Biochemist: The target is a hypothetical protein from Lactobacillales, possibly one domain of it: MFVIKKDLMKLGFSSWQAMMLVKQAKAKLASQGLTWYESKGLGRVPLETVEEILGVKIDEADLMGEEVVEHA

The starting design is an 85-residue minibinder: GRKLNKIEANLAFLRVLSEQMKKEPSEQLGKNFAQFVKEFKKVEGDKKEATKAILSVIRELKEYFPGKLDLDKTEEAAEEILAAQ

A model of the two together, with the target as the first chain:
């Protein structure tokens, strides 16, 4: 499963935190030889990579179709 | 499915920042830490234990990298959050 910044925000991360997680996931994948993740236009990363960075398991059901942000 | 609460999400992110700082301290990572604490202040709920964890990490980083990182204002901000709990 792949995720973008908006998906991570559904988990309670801020826009800035979600951006940082995507950037770190891209860097990790690029260092493993997947050099297309160096592209600035690529905002989609594997959920598994984000789980590895955070050290937590993320339930895919929490990413499906729900608005999480109630604070404006 | 059970989702992460906001305090849990922030503690997971704290660990990410701490590991990055220990690997390669930088002025930008110091700014990221300050931004993190600023955003954490806005999180609702009982933040007493989480704020203690944040302070512990800040103080550890100051000890590991004396004179290389300016975390004094970030520490003060976290202390203010704790005092408000």
């Amino acid at each position: 499963m792949f995720v973008i910044k908006k998906d991570l925000m559904k988990l309670g991360f801020s826009s800035w935190q979600a951006m940082m997680l995507v950037k770190q996931a891209k860097a990790k994948l690029a260092s493993q030889g997947l050099t297309w993740y160096e592209s600035k236009g690529l905002g989609r990363v594997p959920l598994e990579t984000v789980e590895e960075i955070l050290g937590v398991k993320i339930d895919e059901a929490d990413l499906m179709g729900e608005e999480v942000v109630e604070h404006a | 499915g059970r989702k992460l609460n906001k305090i849990e999400a922030n503690l997971a992110f704290l660990r990410v920042l701490s590991e990055q700082m220990k690997k390669e301290p930088s002025e930008q990572l110091g700014k990221n830490f300050a931004q993190f604490v600023k955003e954490f202040k806005k999180v609702e709920g009982d933040k007493k234990e989480a704020t203690k964890a944040i302070l512990s990490v800040i103080r550890e980083l100051k000890e590991y990298f004396p004179g290389k990182l300016d975390l004094d204002k970030t520490e003060e901000a976290a202390e203010e959050i704790l005092a408000a709990q």

Where do they meet?

Structural biologist: The binder's first helix lies against target Gly12, Phe13, Trp16, Gln17, Met20, Leu21, Ile53 and Leu54, a largely nonpolar surface. Its second helix meets target Ser14 and Trp16, and its opening loop reaches target Asp62. All structures and outcomes here are computed, and only experiments could confirm them. Each candidate is compared with the best design so far, the template.

Biochemist: What do F13T and V16T do together?

Structural biologist: In the first helix, binder Phe13 rests against target Phe13, Trp16, Gln17, Met20 and Leu21, and binder Val16 against target Ile53 and Leu54. The candidate scores far below the template and cannot be placed reliably. Small, polar threonines probably cover this surface poorly, though the pair does not separate their effects.

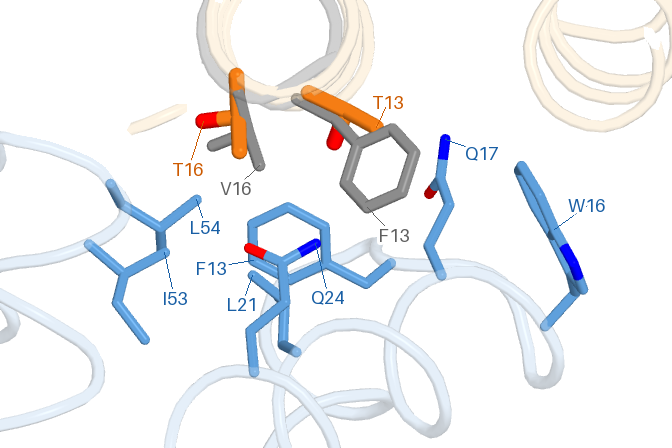
F13T and V16T laid onto the template's pose, with old side chains gray, new ones orange, and target residues including Phe13, Trp16, Ile53 and Leu54 blue. Only one of the repeated predictions is pictured each time, with dashes for its possible hydrogen bonds; some don't hold up in repeat predictions, and the text doesn't count them.

Biochemist: And F13N alone?

Structural biologist: It removes the same ring from that cluster, and the predicted effect is strongly negative. No dependable binding pose emerges. Asparagine's short amide likely cannot replace the broad nonpolar face.

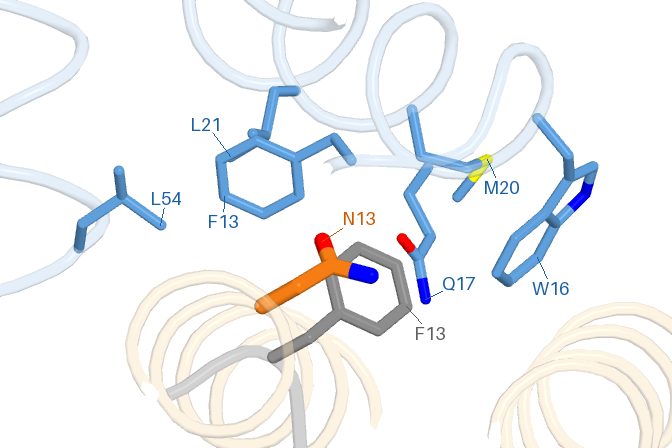
F13N with target Phe13, Trp16, Gln17, Met20, Leu21 and Leu54.

Biochemist: What about F13Y?

Structural biologist: With a hydroxyl added to that ring, the candidate scores about level, and the template stays. Tyrosine still contacts target Trp16, Gln17 and Leu21, suggesting that the aromatic ring preserves what matters.

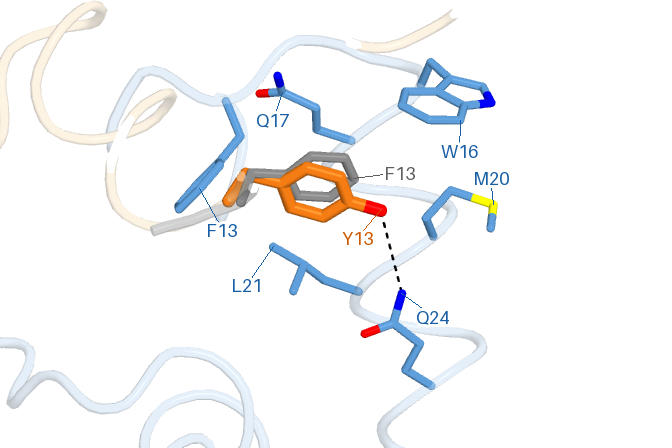
F13Y with target Phe13, Trp16, Gln17, Met20, Leu21 and Gln24.

Biochemist: How does L4M fare?

Structural biologist: Binder Leu4, in the opening loop, only grazes target Leu11. The modelled interface improves, and this becomes the template. Met4 reaches target Phe13, while binder Ala9 gains contact with target Gly12. The longer, flexible side chain probably settles onto nonpolar surface that branched leucine misses.

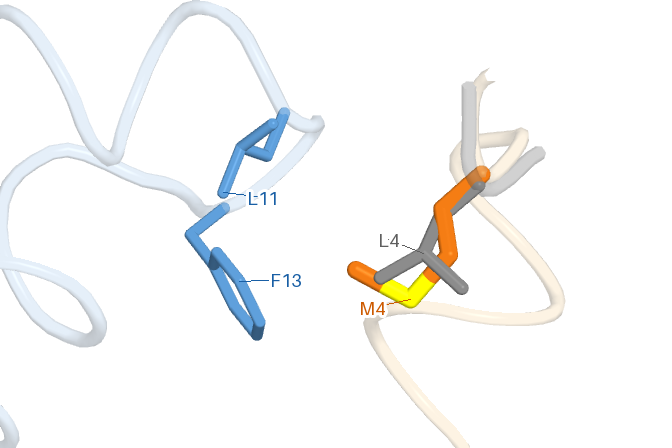
L4M with target Leu11 and Phe13.

Biochemist: What happens with E39P?

Structural biologist: Binder Glu39, in the second helix, hydrogen-bonds to target Ser14 and leans on target Trp16. The modelled interface deteriorates sharply, leaving the binder's placement uncertain. Proline's side chain cannot make that bond, and it may also distort the helix.

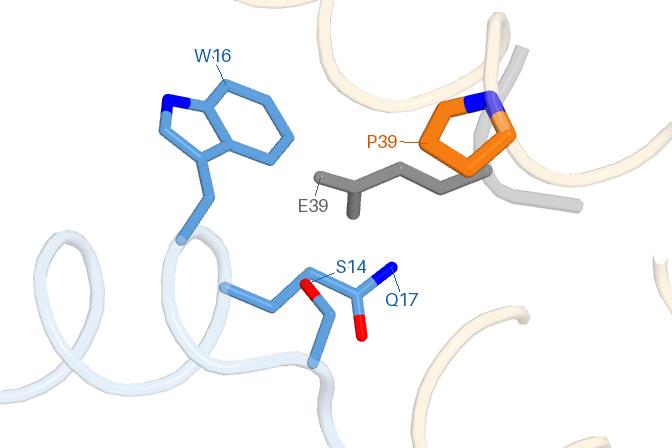
E39P laid onto the template's pose, with target Ser14, Trp16 and Gln17.

Biochemist: And F13L?

Structural biologist: In this template, binder Phe13 contacts target Trp16, Gln17, Met20 and Leu21. Leucine scores far below it, with no trustworthy pose. Being hydrophobic is apparently insufficient: considering tyrosine too, the site seems to need a large, flat ring.

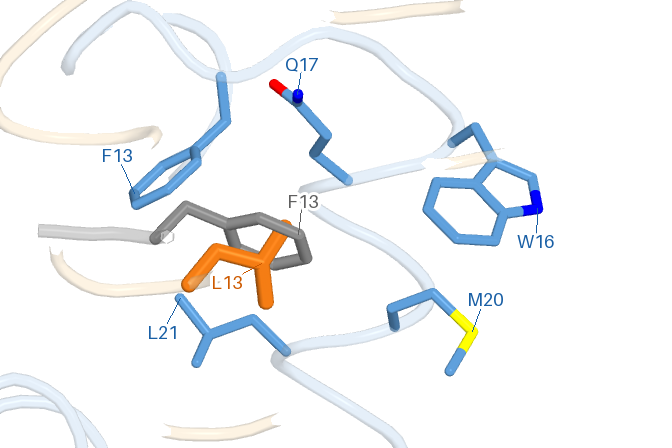
F13L with target Phe13, Trp16, Gln17, Met20 and Leu21.

Biochemist: What does Q35G do?

Structural biologist: Binder Gln35, in the second helix, lies against target Trp16. The predicted effect is strongly negative, and the complex has no reliable arrangement. Glycine removes the side chain covering the tryptophan and tends to loosen helices; either could contribute.

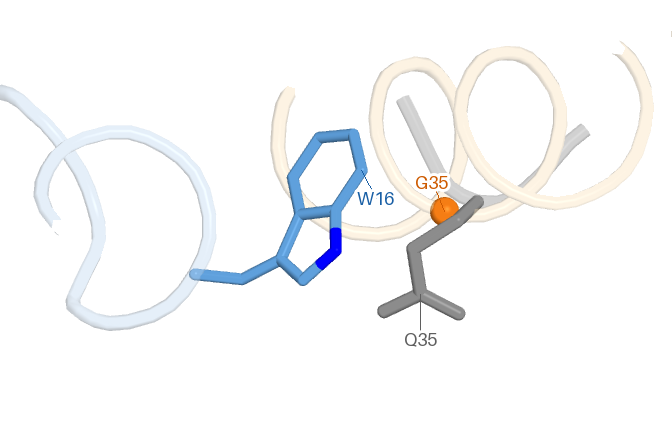
Q35G with target Trp16.

Biochemist: And K3G?

Structural biologist: Binder Lys3 sits in the opening loop against target Asp62. The predicted effect is neutral, so lysine stays. Glycine hardly reaches that aspartate, which suggests the contact contributes little despite the opposite charges.

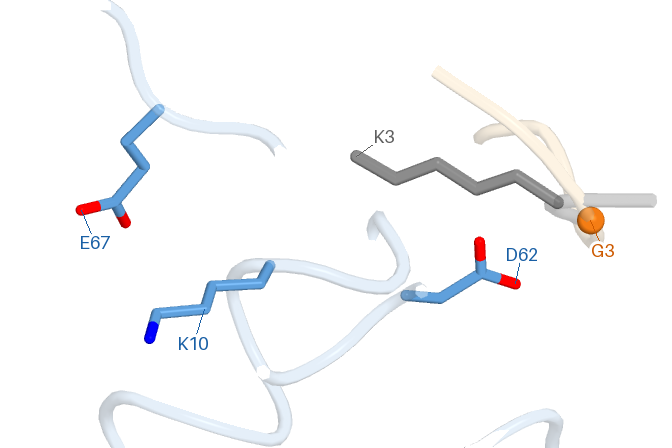
K3G with target Lys10, Asp62 and Glu67.

Biochemist: What about A12L?

Structural biologist: Binder Ala12, in the first helix, just brushes target Leu54. This candidate scores far above the template and replaces it. Leu12 nestles against target Val56, and binder Met4 gains contact with target Leu11. Leucine probably fills hydrophobic space that alanine's methyl leaves open, while still suiting a helix.

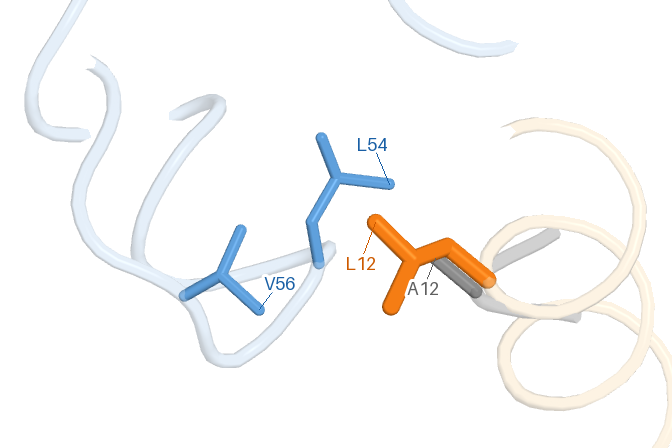
A12L with target Leu54 and Val56.

Biochemist: How does E39D compare?

Structural biologist: It shortens the binder glutamate that bonds to target Ser14 and touches target Trp16. The candidate scores about the same and is not carried forward. Aspartate sits against the serine and keeps the hydrogen bond, although binder positions 36 and 39 lose their tryptophan contacts. The carboxylate seems more important than its reach.

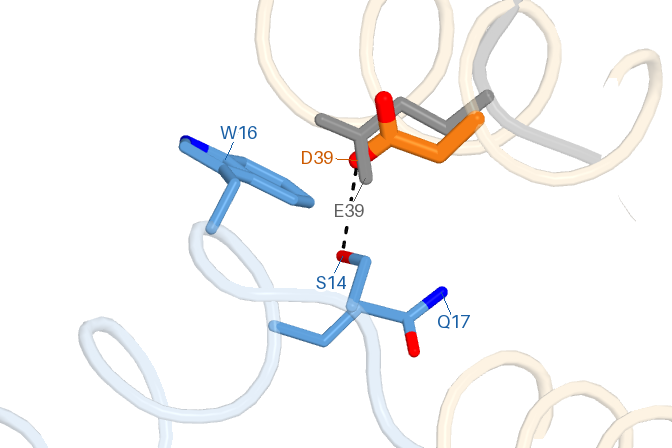
E39D with target Ser14, Trp16 and Gln17.

Biochemist: And E39H?

Structural biologist: Starting from the same glutamate contacts, the modelled interface deteriorates greatly. Histidine retains contact with target Trp16 but loses the bond to target Ser14. Set beside aspartate, this points to the hydrogen bond, or the negative charge, as the valuable feature.

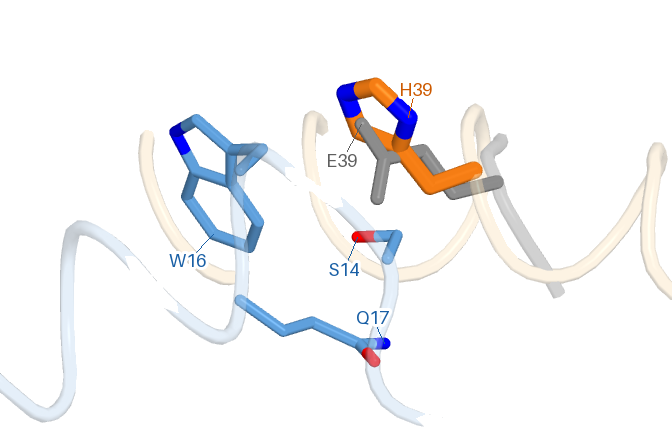
E39H with target Ser14, Trp16 and Gln17.

Biochemist: What comes of K3R?

Structural biologist: Here binder Lys3 touches target Asp62 and hydrogen-bonds to the backbone of target Lys10. Arginine scores level with it, leaving the template unchanged. It keeps the aspartate contact without the backbone bond, so that bond appears dispensable.

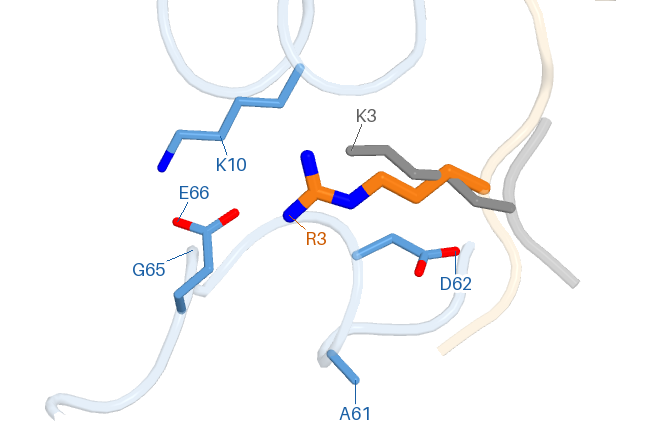
K3R with target Lys10, Ala61, Asp62, Gly65 and Glu66.

Biochemist: And F36L?

Structural biologist: Binder Phe36, in the second helix, contacts target Trp16. The predicted effect is negligible, and phenylalanine stays. Leucine only skims target Trp16 and Gln17, so this ring seems much less important than the one at binder position 13.

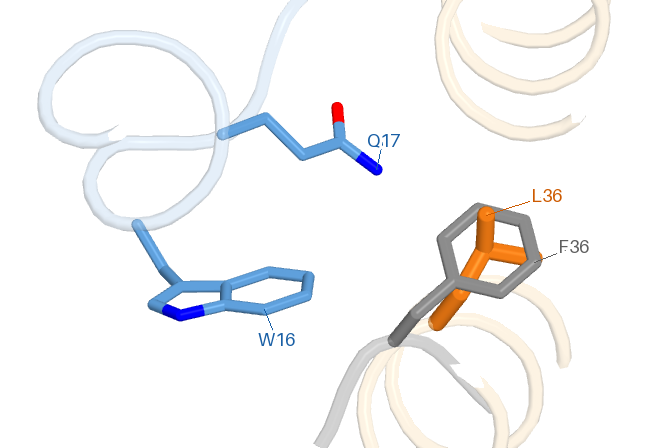
F36L with target Trp16 and Gln17.

Biochemist: What about N5F with R15A?

Structural biologist: Binder Asn5, in the loop, grazes target Leu11, while binder Arg15, in the first helix, hydrogen-bonds to the backbone of target Leu54. The pair scores below the template. Phe5 makes only glancing contacts with target Leu11, Gly12, Asp62 and Val68, and Ala15 has no lasting partner. Binder Lys3 also loses target Asp62, and binder Met4 loses target Leu11 and Phe13. The missing bond, a displaced loop or both could be responsible.

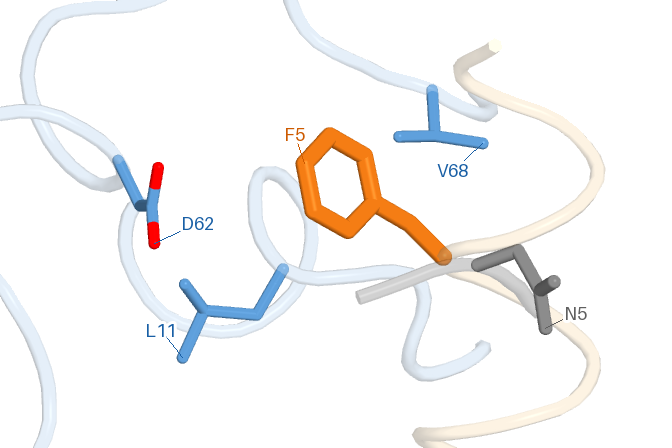
N5F with target Leu11, Asp62 and Val68.

Biochemist: And K3Y with Q20Y?

Structural biologist: Binder Lys3 engages target Lys10 and Asp62, and binder Gln20, in the first helix, hydrogen-bonds to target Gln24. The predicted effect is strongly negative. Tyr3 merely brushes target Lys10, while Tyr20 keeps the bond to target Gln24 and also rests against it. Since binder position 3 tolerates glycine, these contacts do not readily explain the drop, and neither edit can be singled out.

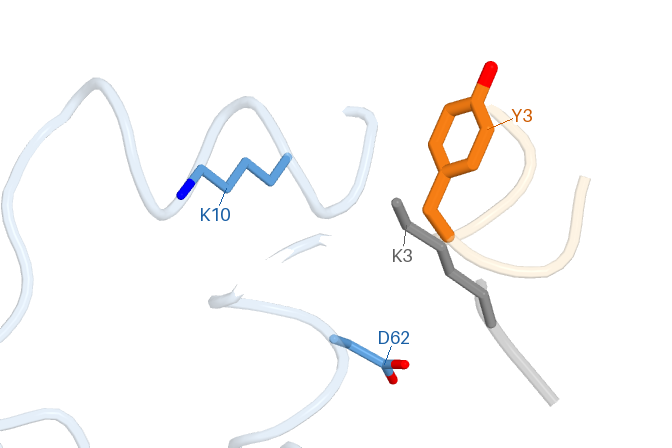
K3Y with target Lys10 and Asp62.

Biochemist: What do S18Y and M21A do?

Structural biologist: Binder Ser18 and Met21 sit in the first helix, without persistent target contact. The predicted effect is positive, and both edits enter the template. Neither new residue engages the target steadily, so contacts do not explain the gain. An effect on the binder's own fold is possible, from either edit or both.

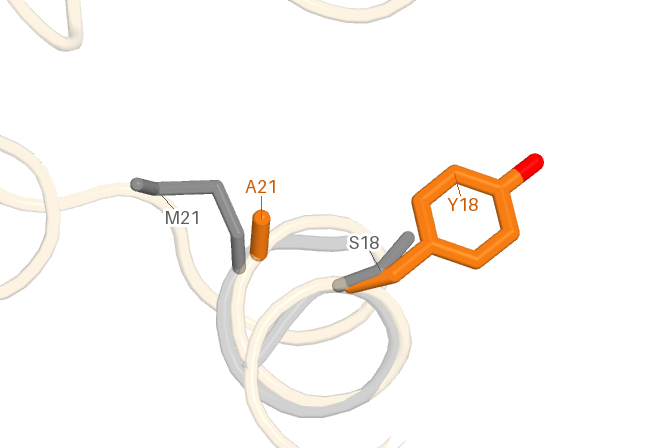
S18Y and M21A, with no target residue near enough to draw.

Biochemist: How does Q35L fare?

Structural biologist: Binder Gln35 still lies against target Trp16. The candidate scores about even, so glutamine remains. Leucine makes the same contact. Together with glycine's result, this suggests the position needs a helix-compatible side chain covering the ring, with the amide optional.

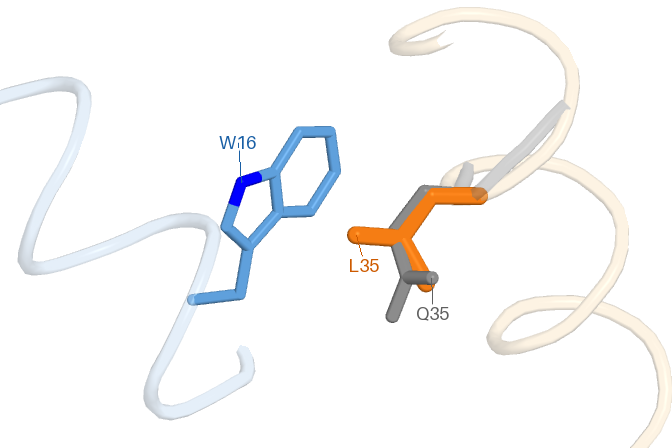
Q35L with target Trp16.

Biochemist: And G1Y with E39Y?

Structural biologist: Binder Gly1, at the loop's tip, grazes target Glu70, and binder Glu39 engages target Ser14 and Trp16. The modelled interface deteriorates severely. Tyr1 meets target Asp59 and Asp62, while binder Lys3 loses the latter. Tyr39 touches target Ser14 and Trp16 without the hydrogen bond. That loss fits the other edits at position 39, though G1Y may contribute.

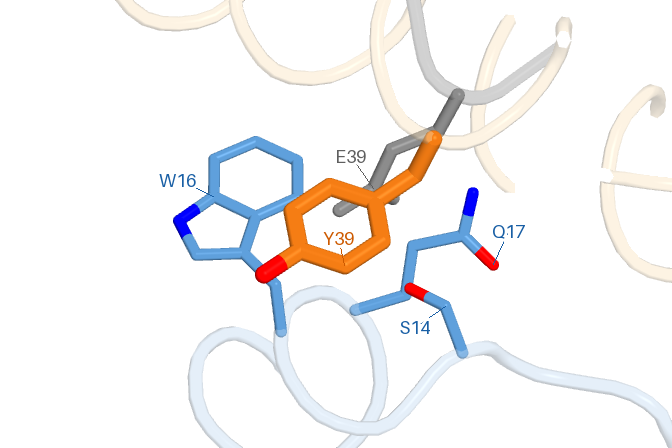
E39Y with target Ser14, Trp16 and Gln17.

Biochemist: Which design ranks highest overall?

Structural biologist: The one carrying L4M, A12L, S18Y and M21A, which scores far above the start and has a confidently predicted interface: GRKMNKIEANLLFLRVLYEQAKKEPSEQLGKNFAQFVKEFKKVEGDKKEATKAILSVIRELKEYFPGKLDLDKTEEAAEEILAAQ

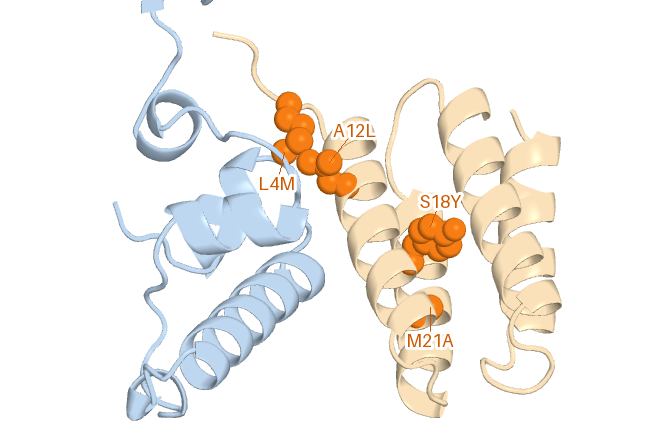
The whole final complex, with the target pale blue, the binder pale orange, and the side chains changed by L4M, A12L, S18Y and M21A as orange spheres.

Biochemist: So what does this target want from a binder?

Structural biologist: The predictions favor an aromatic ring at binder position 13, phenylalanine or tyrosine, against target Trp16, Gln17 and Leu21. They favor extending the nonpolar contact with binder Leu12 against target Val56 and binder Met4 against target Leu11 and Phe13. On the second helix, they prefer glutamate or aspartate at 39 to bond with target Ser14, and glutamine or leucine at 35 to cover target Trp16.

Binder Arg15, Val16 and Gln20 are sensible to retain, as are Tyr18 and Ala21, though the evidence for each comes from paired edits. There is some freedom at binder position 3, which accepts glycine or arginine, and at 36, which accepts leucine. The predictions argue against nonaromatic residues at 13, glycine at 35, and replacements at 39 that give up the carboxylate and its hydrogen bond.